Interviewer: What is the target, and where is the binder meant to sit?

Designer: The target is CopZ, a copper chaperone from Eubacteriales. The site spans parts of two helices and their neighbouring loops, including a stretch with two cysteines. The binder is a nanobody of 119 residues. All structures and binding effects here are computed rather than measured, so they may be mistaken.

Interviewer: The target sequence is: MFGKNKDLKEITLEIEGMACPMCEAHMNDAIRKLYPEAKKVKSSHKKGITTFLNSDIPDEEKLSTIVEETGYELKSMTVK

The starting nanobody is: QVQLVESGGGLVQAGGSLRLSCAASGIIDSIINDGWYRQAPGKERELVAGINSGGDFTYYADSVKGRFTISRDNAKNTVYLQMNSLKPEDTAVYYCAATLRGRAGYIYWGQGTQVTVSS

The two are predicted to dock like this:
């Protein structure tokens, strides 16, 4: 709903190790499984970035574990 | 560190089927995902289908959804692409690719197998 979107946080992850479009799709799937409410999930292997909108601030330790399990490395998380 | 060998390409009439195989050898325990890419003459190589090492995530390009199926047999270290309802626009060299944990930014490529779909 319009008013409820203003409560969403913009999450930006700096990711090392994505090499290809399949890596992007794989990372997006991992985010959606961990945060089913997440919106606008996108990954760029060229920029080394994954972004999404979420209602809560993600648990950085959980994110780091999931990113590592998909085969990549979480370098940083920024919340707006 | 990983070798990928494609097989199963060939000439087929429109509407027909082919099954491509990609056998992996070497340091295969580190593979995190496999993919099939294709390159038609004068075009860039494009991702067609992908599968992660666990087999629980698959990806398909819109142009092949419902016609192509990717699968894996981990006992044989082989990934398959079943291509049904083939069209002349599917004509390309098909490449198997793998990415490995710990080899950030690197893609291992096979040599390619030609698929030709005649009308």

Numbering runs sequentially along each chain, with no antibody scheme. What touches what at the start?

Designer: The nanobody uses all three binding loops, or CDRs. In CDR1, I32 rests on target G71 and Y72, and N33 on M22. In CDR2, N52 meets target H26, Y59 meets A25, and F57 lies across M22, A25, H26 and D29. In CDR3, T99 touches target C23, I107 touches A19 and C20, and R101 hydrogen-bonds to the E68 backbone. Framework residue L47 covers target P21 and M22.

Interviewer: Every substitution is in the nanobody. Would you estimate that N33→L improves, impairs or maintains binding?

Designer: It likely impairs binding, by prediction. N33 sits against target M22, and with leucine there the nanobody has no reliable placement. Leucine might seem a natural partner for methionine, so I infer that the small polar amide matters here.

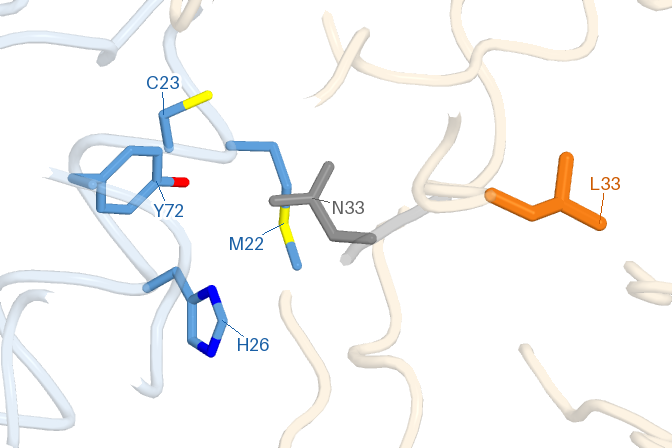
N33→L laid onto the earlier pose near target M22, C23, H26 and Y72, with the old side chain gray, the new one orange and target residues blue. Dashes in these pictures mark polar contacts in a single prediction; the discussion ignores those that don't recur across predictions.

Interviewer: What does R103→S do to affinity for the target?

Designer: It raises predicted affinity, and this variant becomes the working design. Neither side chain at this CDR3 position keeps a steady hold on the target, so direct contacts don't explain the gain. Elsewhere, L47 picks up target C20 and Y59 spreads onto P21 and M22, while I107 leaves C20.

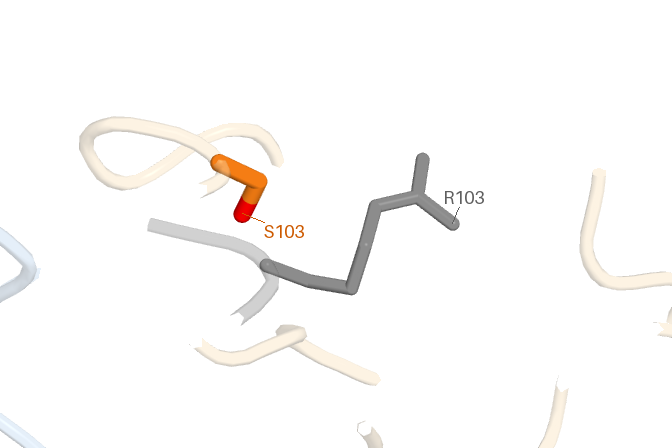
R103→S, with no target residue close enough to be drawn.

Interviewer: For the F57→W variant, which way does binding move, if at all?

Designer: Downward: predicted binding deteriorates. Tryptophan keeps phenylalanine's partners on the target helix and adds a hydrogen bond to D29. Binder N33 gains a bond to target H26, and T99 gains contact with C23. However, N52 loses target H26, L47 loses C20 and Y59 loses P21. The larger ring may unsettle the surrounding fit.

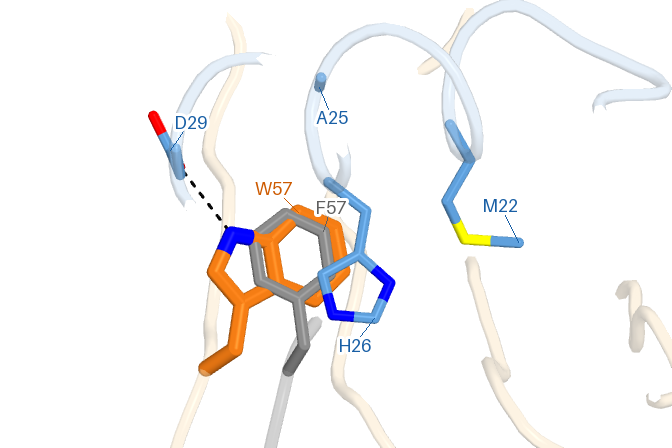
F57→W beside target M22, A25, H26 and D29.

Interviewer: Estimate the effect of F57→W together with A104→P.

Designer: The pair is expected to impair binding. W57 again bonds to target D29, though it no longer packs against it, and binder L47, N52 and Y59 suffer the same losses. In CDR3, proline only grazes target E16 and G17, as alanine does.

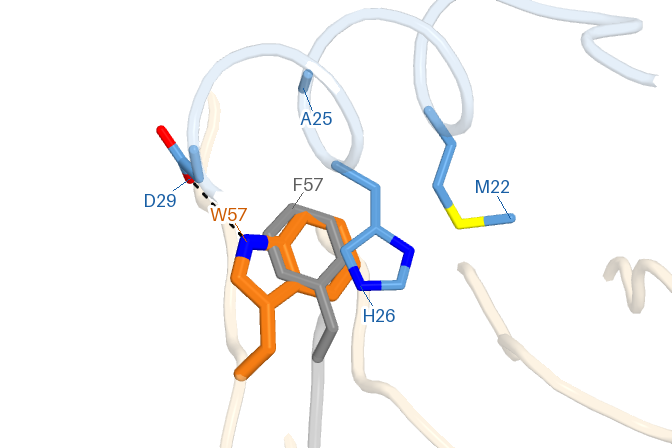
F57→W in the paired variant, with target M22, A25, H26 and D29.

Interviewer: What does Y59→R do to affinity?

Designer: It greatly reduces predicted affinity. Y59 lies on target P21, M22 and A25, and with arginine no dependable binding arrangement emerges. That patch is nonpolar, so it probably offers little to compensate for burying a charge.

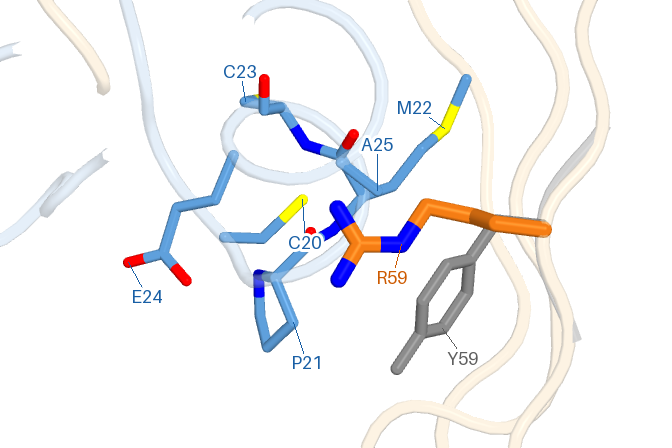
Y59→R laid onto the earlier pose, with target residues C20 through A25.

Interviewer: For A104→P with I107→F, indicate the direction of any change.

Designer: Downward: modelled binding weakens. P104 settles more closely on target E16 and G17, while F107 touches A19 just as isoleucine does, so its ring finds no new partner. Binder L47 loses target C20, and Y59 loses P21. This variant can't tell us which substitution is responsible.

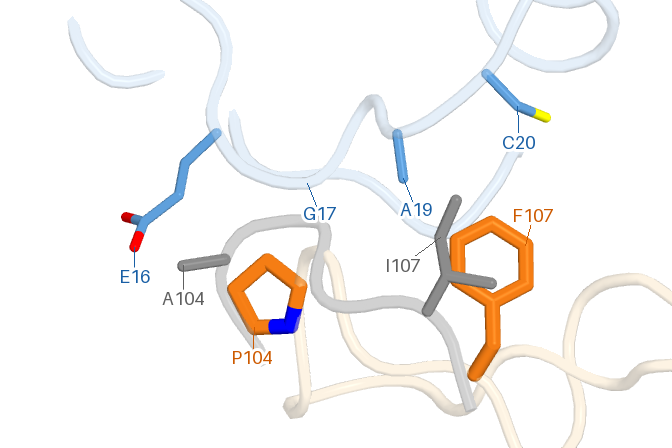
A104→P and I107→F near target E16, G17, A19 and C20.

Interviewer: Do G50→L and Y59→K together improve, impair or maintain binding?

Designer: They are predicted to impair it severely, and the nanobody's placement becomes uncertain. G50 in CDR2 only brushes target M22, while Y59 covers the nonpolar patch around it. Leucine could crowd the space that glycine leaves, and lysine could put a charge on the patch. Either might be enough.

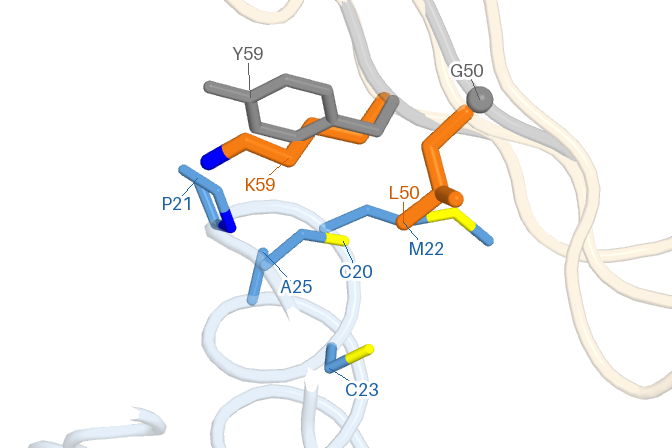
G50→L and Y59→K laid onto the earlier pose near target P21, M22 and A25.

Interviewer: What happens to affinity with N33→F and G105→A?

Designer: Computed affinity falls. In the working design, N33 touches target M22 and hydrogen-bonds to Y72, while G105 in CDR3 skims G17, M18 and A19. The variant has no trustworthy pose. Phenylalanine cannot make the amide's bond, and alanine restricts the backbone more than glycine, so both are plausible causes.

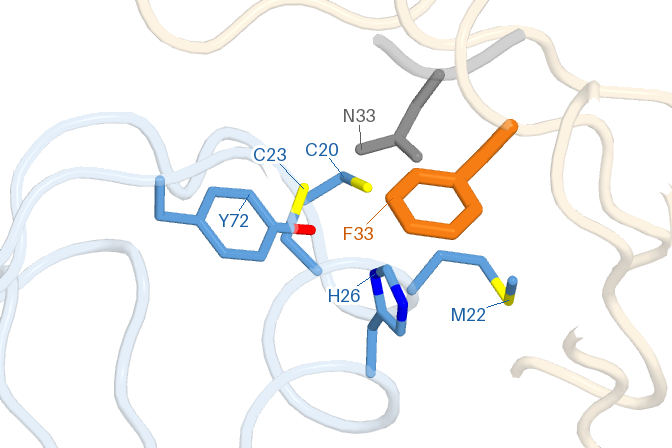
N33→F near target M22, H26 and Y72.

Interviewer: For Y59→R with I107→G, is there a shift in either direction?

Designer: Sharply downward, in the prediction, with no convincing placement. The variant replaces the ring on target P21, M22 and A25 and removes the side chain touching A19. Y59→R already fares very badly alone, so we learn little about position 107.

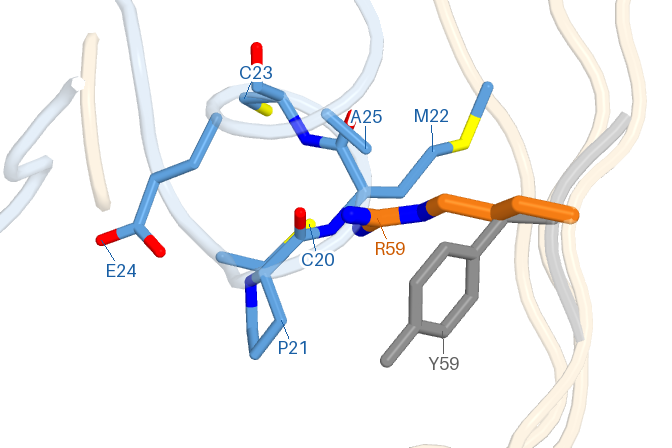
Y59→R from the paired variant, laid onto the earlier pose beside target C20 through A25.

Interviewer: What is your estimate for A104→P alone?

Designer: It likely impairs binding, according to the model. Both residues make only glancing contact with target E16 and G17, but binder I32 loses target Y72, L47 loses C20 and N52 loses H26. Proline constrains the backbone, which may shift how this working design sits.

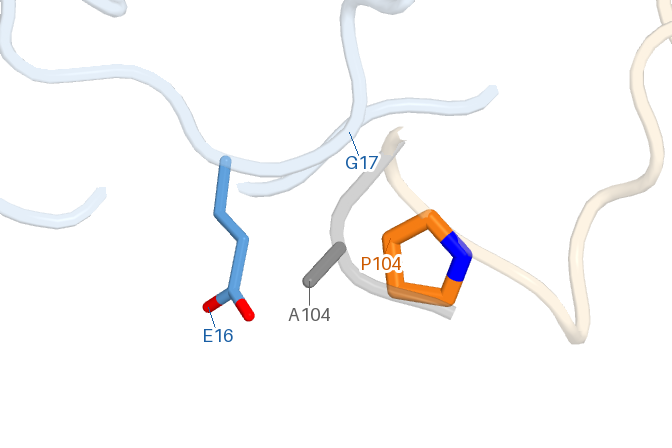
A104→P beside target E16 and G17.

Interviewer: What do I32→V and A104→P do to affinity?

Designer: They reduce predicted affinity. Valine, one carbon smaller, keeps target G71 but misses Y72, and P104 remains at the fringe. Binder L47 and Y59 also lose target C20 and P21, respectively. Since proline alone is unfavorable in this background, valine's share is unclear.

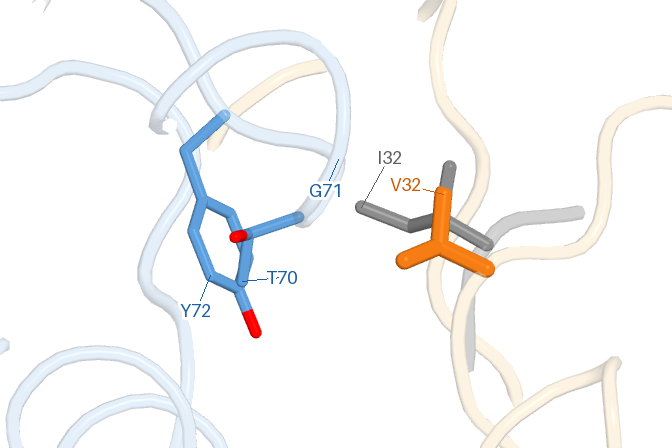
I32→V near target T70, G71 and Y72.

Interviewer: For G50→M with Y59→L, what is the direction of any change?

Designer: Steeply downward: predicted binding deteriorates, and no pose is reliable enough to show what becomes of the contacts around target M22. Neither new residue is charged, so charge can't explain this one. Crowding at position 50 or leucine's shape at 59 might.

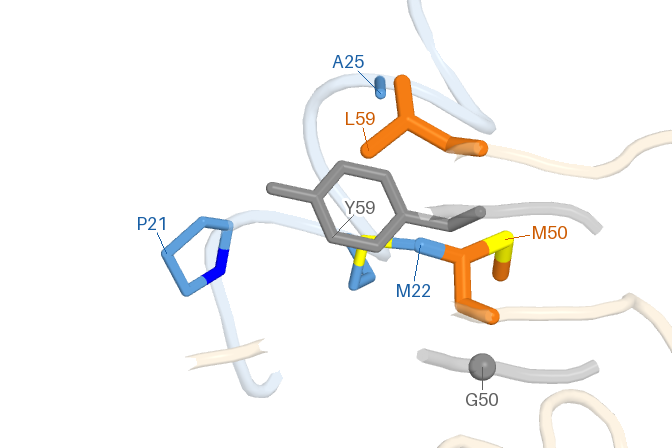
G50→M and Y59→L near target P21, M22 and A25.

Interviewer: Estimate whether Y59→I improves, impairs or maintains binding.

Designer: It is expected to improve binding, and it joins S103 in the working design. Isoleucine keeps only target A25 from tyrosine's patch, and binder L47 loses C20. In return, N33 hydrogen-bonds to target H26, T99 meets C23, and D56 in CDR2 forms a salt bridge with K33. A compact nonpolar residue may let the nanobody seat itself better along the helix. That also casts suspicion on G50→M in the previous variant, although leucine and isoleucine branch differently.

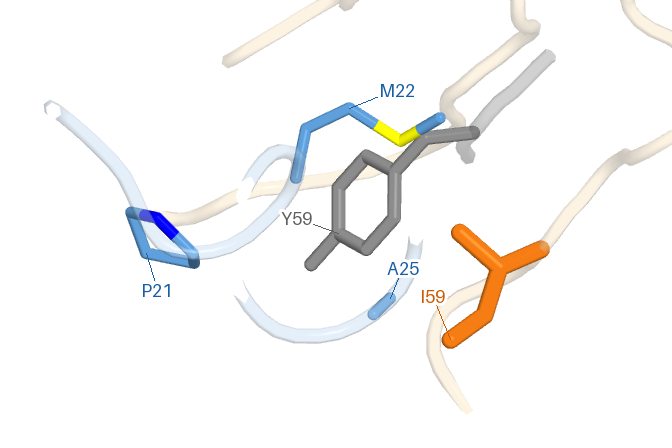
Y59→I beside target P21, M22 and A25.

Interviewer: How does affinity respond to N33→L with I107→F?

Designer: Predicted affinity drops a long way, and the pose becomes uncertain. N33 now bonds to both target H26 and Y72, which leucine's side chain cannot do, while I107 lies on A19 and C20. Losing the amide fits the other results at position 33, but the phenylalanine may contribute too.

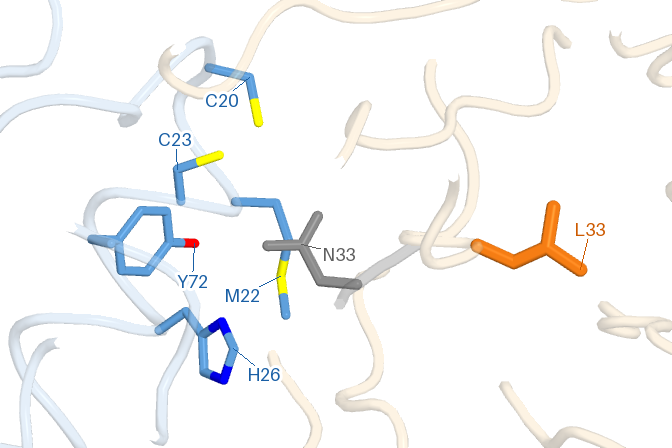
N33→L laid onto the earlier pose near target M22, H26 and Y72.

Interviewer: For I28→T with A104→P, which way does binding move, if at all?

Designer: Strongly upward: predicted binding improves, and both substitutions enter the working design. Position 28 in CDR1 has no lasting target contact before or after. Position 104 goes from no steady contact to brushing target G17, and its neighbour G105 gains a backbone-to-backbone hydrogen bond with G17. Binder R101 loses contact with target G71, and I107 with A19.

Proline may shape the loop for that new bond. Yet it is unfavorable alone in the earlier design with Y59, and T28 is never tested separately, so the gain belongs to the pair in this background.

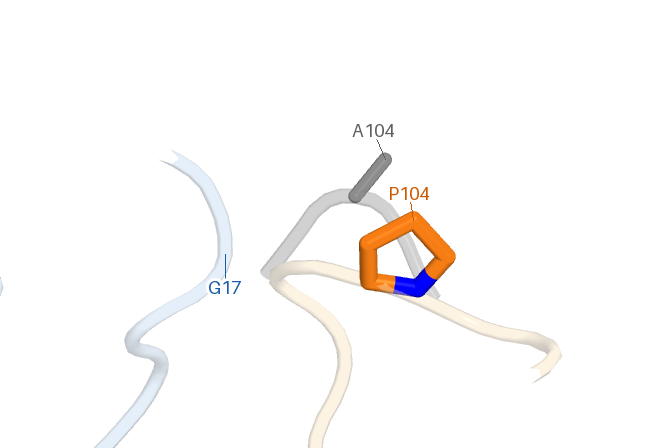
A104→P beside target G17.

Interviewer: Would F57→Y improve, impair or maintain binding?

Designer: It is predicted to impair binding greatly. Tyrosine keeps target M22, A25, H26 and D29 and adds a hydrogen bond to the A25 backbone. However, binder N33 loses its bond to H26, D56 its salt bridge with K33, and T99 its contact with C23. Accommodating the hydroxyl seems to cost more than its bond returns.

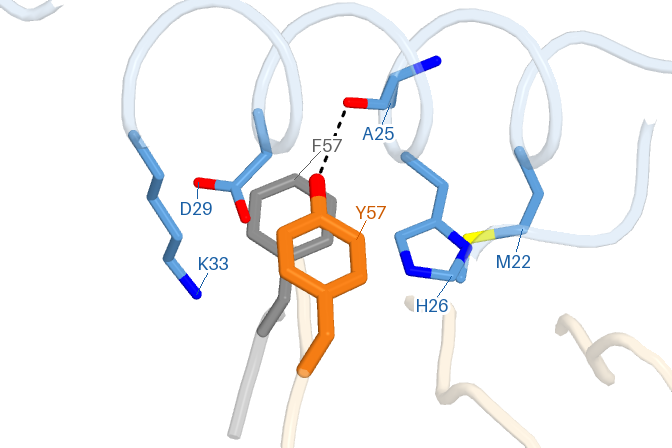
F57→Y with target M22, A25, H26, D29 and K33.

Interviewer: What does Y106→F do to affinity?

Designer: It leaves predicted affinity about the same, and the working design keeps Y106. Either ring at this CDR3 position only grazes target A19, suggesting that the hydroxyl contributes little.

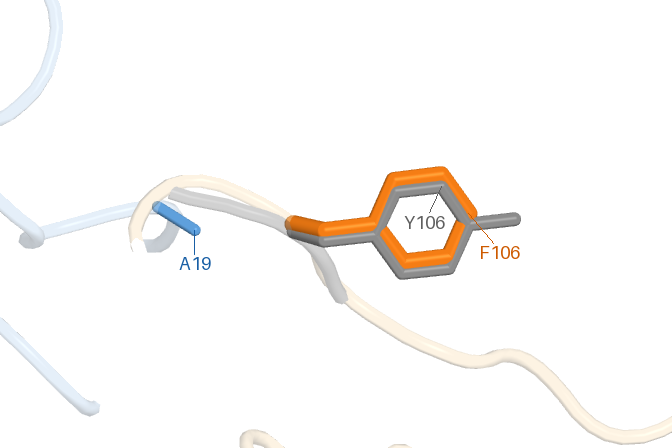
Y106→F beside target A19.

Interviewer: For the F57→L variant, indicate the direction of any change.

Designer: Downward: computed binding weakens. Leucine retains target M22, H26 and D29 but misses A25. Binder I59 gains target M22 and I107 gains A19, yet N33 loses its bonds to H26 and Y72, and framework Y37 loses P21. Leucine probably fills this surface less well than a flat ring.

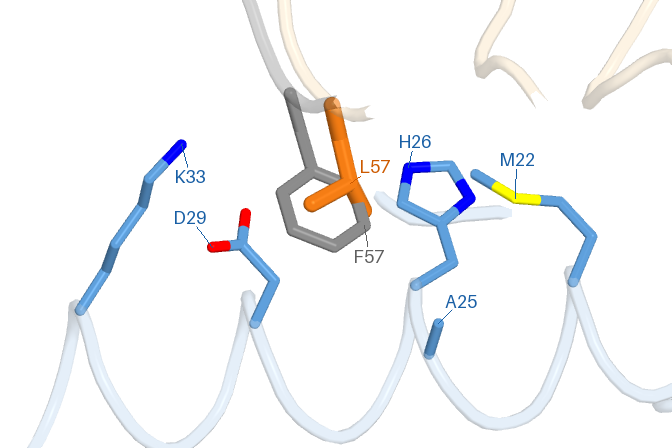
F57→L with target M22, A25, H26, D29 and K33.

Interviewer: Which design comes out best overall?

Designer: The one carrying I28→T, Y59→I, R103→S and A104→P. It is predicted to bind far better than the start, with a confidently modelled interface. Its sequence is: QVQLVESGGGLVQAGGSLRLSCAASGITDSIINDGWYRQAPGKERELVAGINSGGDFTIYADSVKGRFTISRDNAKNTVYLQMNSLKPEDTAVYYCAATLRGSPGYIYWGQGTQVTVSS

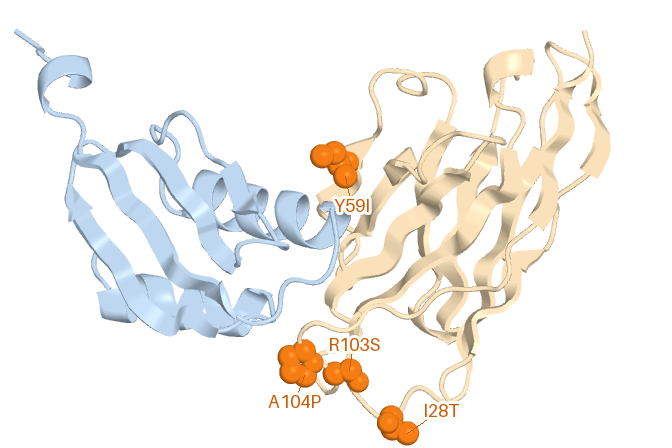
The whole final complex, with the target pale blue, the binder pale orange and side chains that differ from the start as orange spheres.

Interviewer: So what does this target want from a binder?

Designer: The predictions favor close nonpolar packing around target P21, M22 and A25, supplied by binder Y37, L47, F57 and I59. Phenylalanine suits position 57 better than tryptophan, tyrosine or leucine, and isoleucine is the best residue tried at 59. They also favor a small polar amide at 33, bonding to target H26 and Y72.

Around that core, binder I32 covers target G71 and Y72, N52 meets H26, D56 pairs with K33, and T99 and I107 touch the cysteines. R101 bonds to the target backbone at E68 and E69, and G105 at G17, though none of these surrounding positions is tested alone. Serine is favored at 103, and proline at 104 only in the design that also has T28 and I59.

The predictions argue against hydrophobic replacements at 33, positive charge at 59 and, less certainly, bulk at 50. They also discourage adding a hydrogen bond at 57 at the expense of the contacts around it.